# Substitutions in a nanobody against an Aeromonas DUF2806 protein

The starting design is a nanobody modeled against the helices and a loop of a DUF2806 domain-containing protein from an unclassified Aeromonas.

Target sequence: MADLPPPKKESSILSSQEQTLRLARSRGIDGMLTRNSDSTFEQRATFRHLADQAARQRNLEAIMVMASRNCEETAAGGEMDSDWLTRFLQLAEDISMVPMQQLWGRIFAIEIATPGRFSIRALTTLKEMTQREALLFQRI

Starting nanobody: EVQLVESGGGLVQAGGSLGLSCSASGLTSSILMMGWYRQAPGKQREFVARITPGGDTKYADTVKGRFTISRDNAKNTVYLQMNSLKPEDTAVYYCSSLSIGAKRYWGQGTLVTVSS

All structures here are computed, so every effect on binding is a prediction rather than a measurement. Numbering is sequential along each chain and follows no antibody scheme.

The binder's Leu32, Ile100 and Ala102 cover a hydrophobic surface formed by target Met64, Met80, Leu85, Phe108 and Ile112. Binder Tyr37, Gly101 and Arg104 hydrogen-bond to the backbone of the target loop, while Asp56 and Lys58 form salt bridges with target Arg69 and Glu73, respectively. Each step makes one substitution in the working design, the best nanobody so far.

## p.Ala102Ile

Ala102, in CDR3, rests against target Met80 and Ile112. The complex bearing p.Ala102Ile is predicted to be looser, so alanine stays. No reliable pose emerges, possibly because a larger side chain crowds this site.

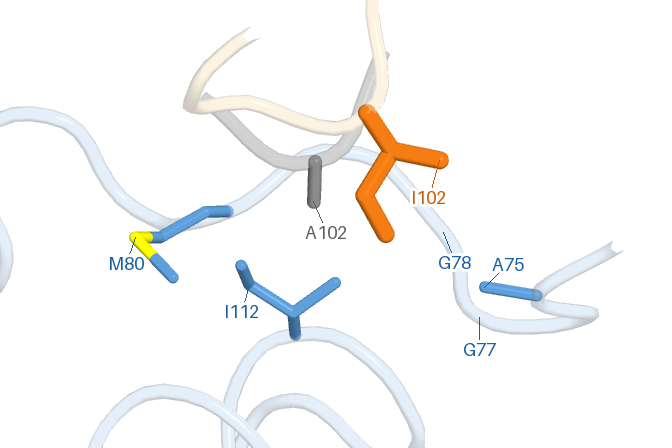
The p.Ala102Ile site, with the old side chain gray, the new one orange, and target residues, including Met80 and Ile112, blue. The close-ups each come from a single predicted structure, whose polar contacts are dashed; some don't hold up in repeat predictions, and the text doesn't count them.

## p.Lys103Arg

Lys103, in CDR3, grazes target Gly77 and Gly78. Should the binder carry p.Lys103Arg, its affinity is expected to hold steady, and lysine remains. Arginine forms a salt bridge with target Glu79, but the cost of taking both charges from water may cancel the benefit.

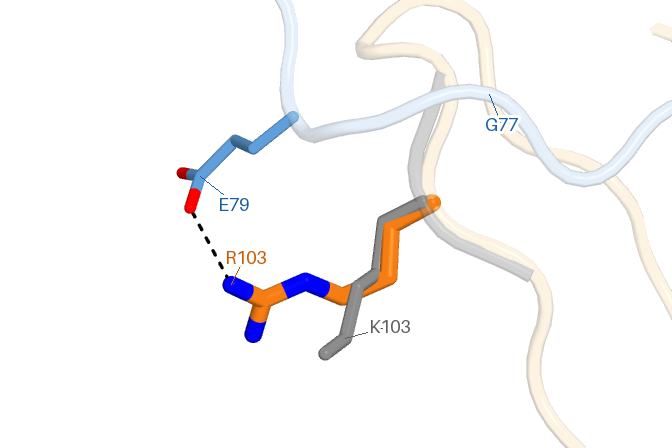
The p.Lys103Arg site with target Gly77 and Glu79.

## p.Leu98Phe

Leu98, in CDR3, lightly touches target Cys71. The computed effect of p.Leu98Phe on binding is unfavorable, and leucine is kept. The variant cannot be placed with confidence; a rigid ring may suit this space less well than leucine does.

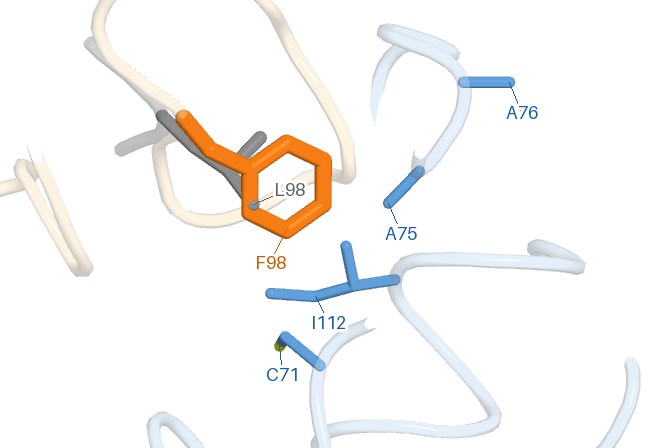
The p.Leu98Phe variant overlaid on the earlier pose, with target Cys71 and Ile112.

## p.Pro53Ile

Pro53, in CDR2, makes only glancing contact with target Ser68. In the models, p.Pro53Ile appears to boost binding greatly, and it enters the working design. Isoleucine packs against target Met64, Val65 and Ser68, although binder Leu32 loses its contact with target Phe108. The branched side chain probably buries hydrophobic helix surface that proline leaves uncovered.

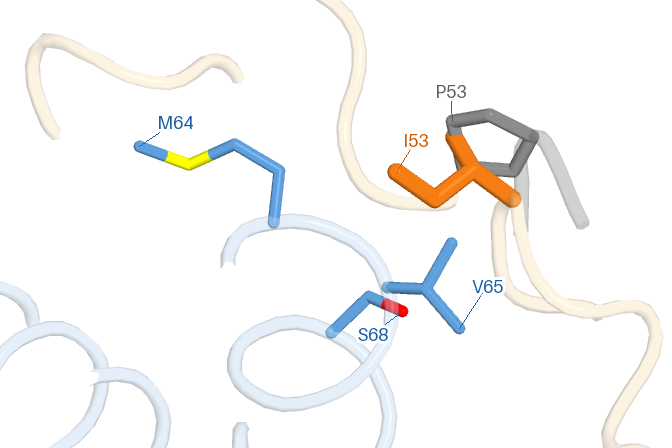
The p.Pro53Ile site with target Met64, Val65 and Ser68.

## p.Gly54Lys

Gly54, in CDR2, skims target Val65 and Ser68. The complex bearing p.Gly54Lys is predicted to be much looser, so glycine stays. There is no dependable pose to interpret. Lysine might crowd the helix, repel target Arg69 or strain a turn that needs glycine's flexibility.

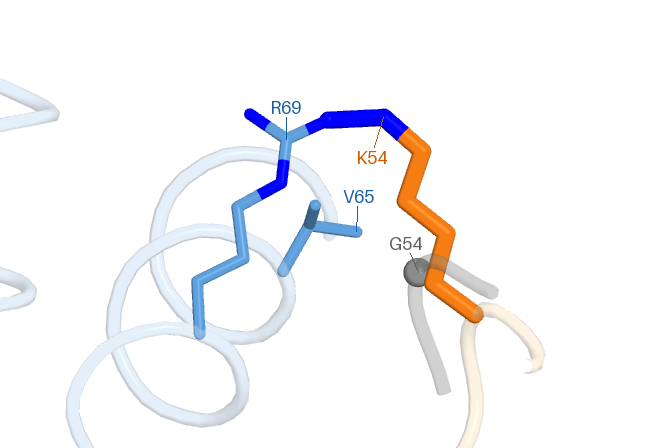
The p.Gly54Lys site with target Val65 and Arg69.

## p.Ala102Tyr

In the working design, Ala102 lies against target Ile112. Should the binder carry p.Ala102Tyr, its predicted affinity falls sharply, and alanine is retained. As with isoleucine, the pose is uncertain. Together, the two results suggest room for little more than a methyl group.

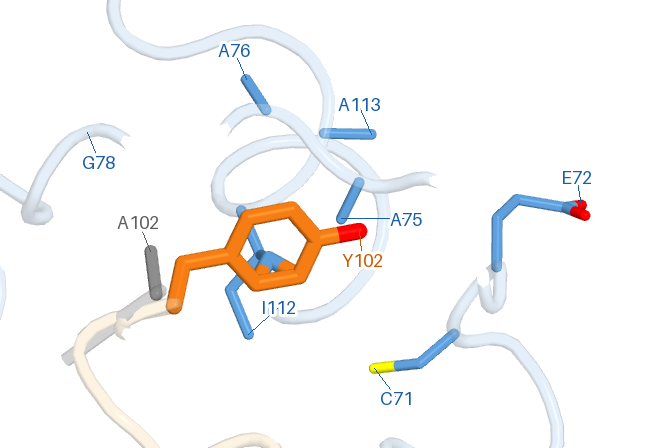
The p.Ala102Tyr site with target residues including Cys71, Ala75, Gly78 and Ile112.

## p.Met34Thr

Met34, in CDR1, has no consistent contact with the target. The computed effect of p.Met34Thr on binding is favorable, and the substitution is carried forward. Threonine makes no lasting contact either, but binder Ala102 gains a main-chain hydrogen bond with target Gly78. The benefit is presumably indirect, perhaps through internal packing that adjusts CDR3.

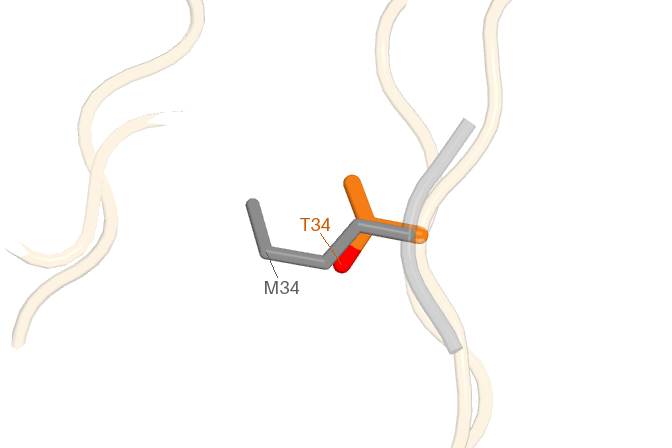
The p.Met34Thr site, with no target residue near enough to draw.

## p.Lys58Arg

Lys58, in CDR2, lies along target Glu73 and forms a salt bridge with it. In the models, p.Lys58Arg appears neutral, so lysine remains. Arginine reproduces both interactions, which suggests that either long, positive side chain serves.

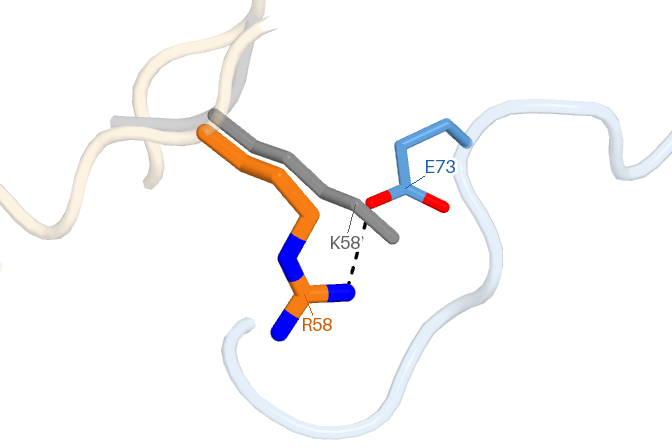
The p.Lys58Arg site with target Glu73.

## p.Arg104Pro

Arg104, in CDR3, hydrogen-bonds to the backbone of target Glu73 and Ala75. The complex bearing p.Arg104Pro is predicted to be far looser, and arginine is kept. Proline has no stable target contact, and the bond between binder Ala102 and target Gly78 also disappears. Proline cannot donate hydrogen bonds, and its ring may distort CDR3 as well.

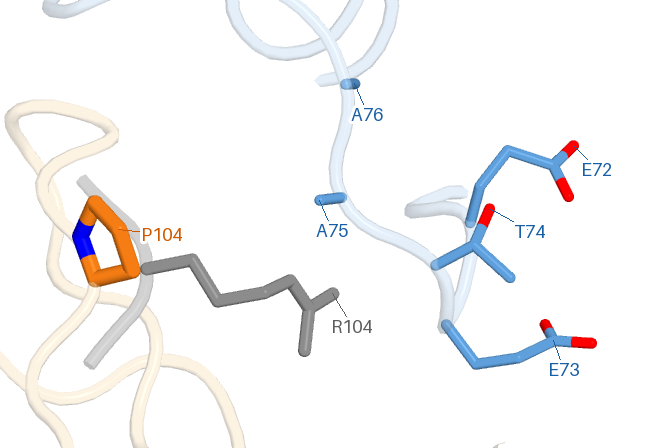
The p.Arg104Pro site with target residues Glu72 through Ala76.

## p.Met33Arg

Met33, in CDR1, brushes target Cys71 and Glu72. Should the binder carry p.Met33Arg, its affinity is expected to fall, so the working design is unchanged.

Arginine hydrogen-bonds to the backbone of target Ser68 and Cys71, packs against Cys71 and forms a salt bridge with Glu73. Binder Ile100 also gains contact with target Met64. These additions do not explain the loss. One possibility is that burying another positive charge near binder Arg50 and Lys58 costs more than the bonds repay.

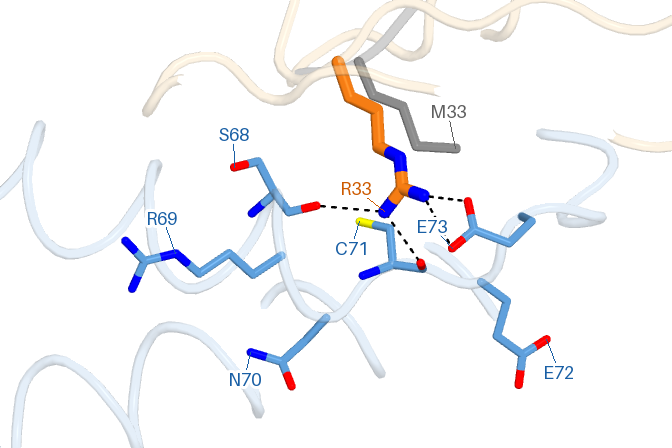
The p.Met33Arg site with target residues Ser68 through Glu73.

## p.Leu98Ala

Binder Leu98 now nestles against target Cys71 and Ile112. The computed effect of p.Leu98Ala on binding is strongly unfavorable, and leucine stays. No trustworthy pose results, but alanine probably leaves a hydrophobic gap. Since phenylalanine also fares poorly, the site seems to select for size and shape.

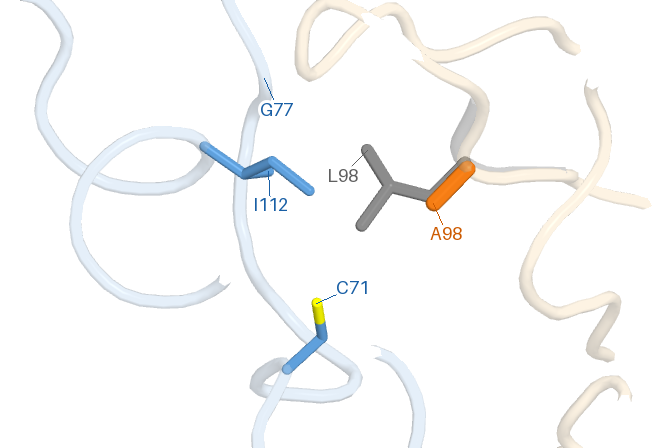
The p.Leu98Ala variant overlaid on the earlier pose, with target Cys71, Gly77 and Ile112.

## p.Ser99Tyr

Ser99, in CDR3, only just reaches target Ile112. In the models, p.Ser99Tyr appears to leave binding about the same, and serine is retained. Tyrosine finds no regular partner and probably points away from the interface. Target Met64 gains contact with binder Ile100 while losing it with binder Ile53.

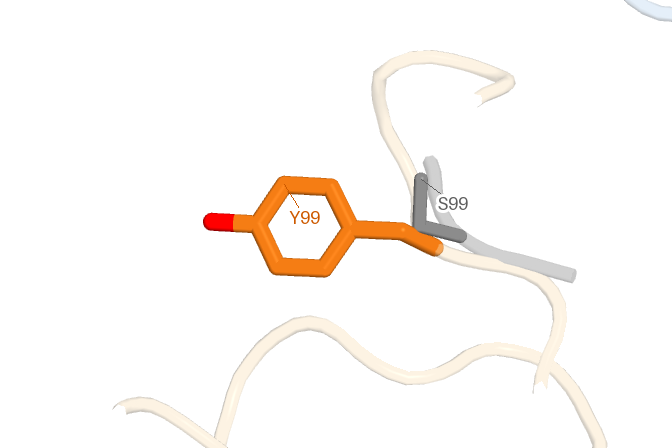
The p.Ser99Tyr site, with no target residue close enough to show.

## p.Ile53Val

Binder Ile53 covers target Met64 and Val65. The complex bearing p.Ile53Val is predicted to be about as tight, so isoleucine stays. Valine keeps only the Val65 contact, suggesting that a branched hydrophobic group there matters more than the reach to Met64.

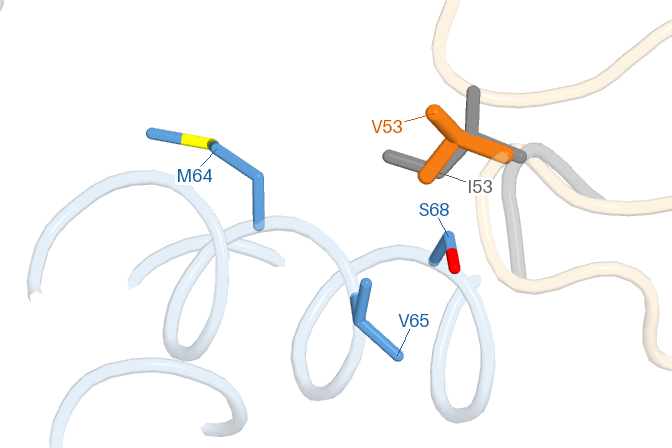
The p.Ile53Val site with target Met64, Val65 and Ser68.

## p.Met33Tyr

Binder Met33 still has only marginal contact with target Cys71 and Glu72. Should the binder carry p.Met33Tyr, its predicted affinity rises, and tyrosine joins the working design. It packs against target Cys71 and hydrogen-bonds to the backbone of Glu72 and Glu73. Unlike arginine, tyrosine supplies packing and hydrogen bonds without a charge, which may account for the difference.

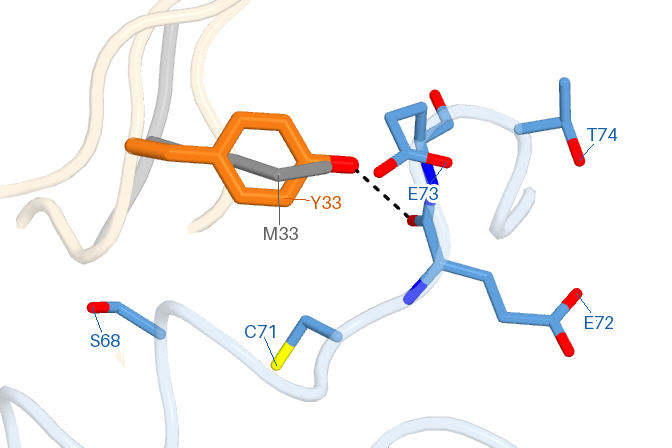
The p.Met33Tyr site with target residues including Cys71, Glu72 and Glu73.

## p.Gly101Ser

Gly101, in CDR3, shares a main-chain hydrogen bond with target Met80. The computed effect of p.Gly101Ser on binding is neutral, and glycine remains. Serine merely grazes target Gly78, Met80 and Leu85, and binder Leu98 loses its packing against target Ile112. The contacts do not reveal why these losses are tolerated.

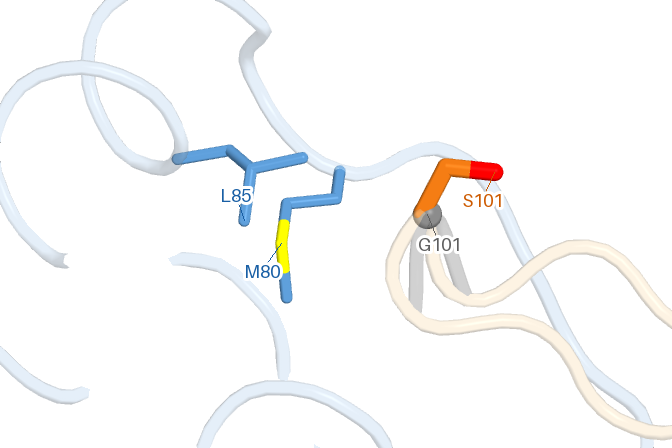
The p.Gly101Ser site with target Met80 and Leu85.

## p.Thr28Val

Thr28, in CDR1, makes no persistent target contact. In the models, p.Thr28Val appears neutral, so threonine is kept. Valine is similar in size and equally unengaged, which probably leaves the interface undisturbed.

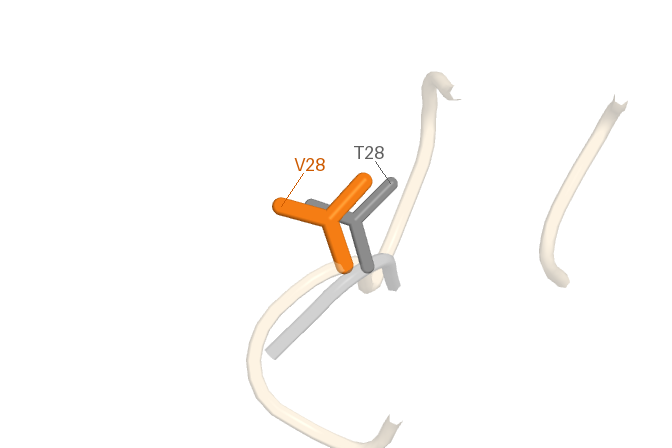
The p.Thr28Val site, with no target residue within drawing range.

## p.Asp56Trp

Asp56, in CDR2, packs against target Arg69 and pairs with its charge. The complex bearing p.Asp56Trp is predicted to be looser, and aspartate stays. Tryptophan still lies against Arg69, but the salt bridge is gone, as is the packing of binder Leu98 against target Ile112. Aromatic contact seems a poor replacement for the charge pair.

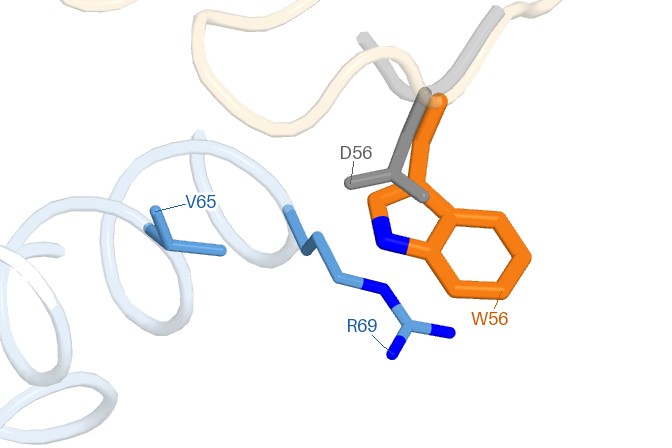
The p.Asp56Trp site with target Val65 and Arg69.

## The design with p.Met33Tyr, p.Met34Thr and p.Pro53Ile

The best design overall carries these three substitutions. Its interface is modeled with confidence, and it is predicted to bind far better than the starting nanobody.

Final nanobody: EVQLVESGGGLVQAGGSLGLSCSASGLTSSILYTGWYRQAPGKQREFVARITIGGDTKYADTVKGRFTISRDNAKNTVYLQMNSLKPEDTAVYYCSSLSIGAKRYWGQGTLVTVSS

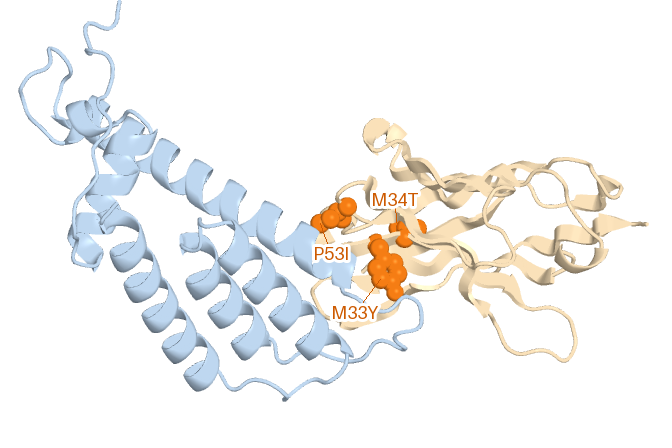
The whole final complex, with the target pale blue, the binder pale orange and the substituted side chains as orange spheres.

## What the predictions favor

Against the target's helices, the predictions favor closely fitted hydrophobic side chains on the binder: isoleucine or valine at 53, leucine at 98 and a small alanine at 102. Along the target loop, they favor hydrogen bonds to its backbone from binder Tyr33 and Arg104, with Thr34 apparently helping indirectly. They also favor matched charges, with binder Asp56 facing target Arg69, and lysine or arginine at 58 facing target Glu73. Binder Tyr37, Phe47 and Arg50 also engage Glu73, and binder Leu32, Thr52 and Ile100 rest on the helices, though none of these is varied here.

The binder changes to avoid are added bulk at 102, lysine at 54, phenylalanine or alanine at 98, proline at 104, arginine at 33 and tryptophan at 56. Extra contacts alone, even a new salt bridge, do not ensure better predicted binding.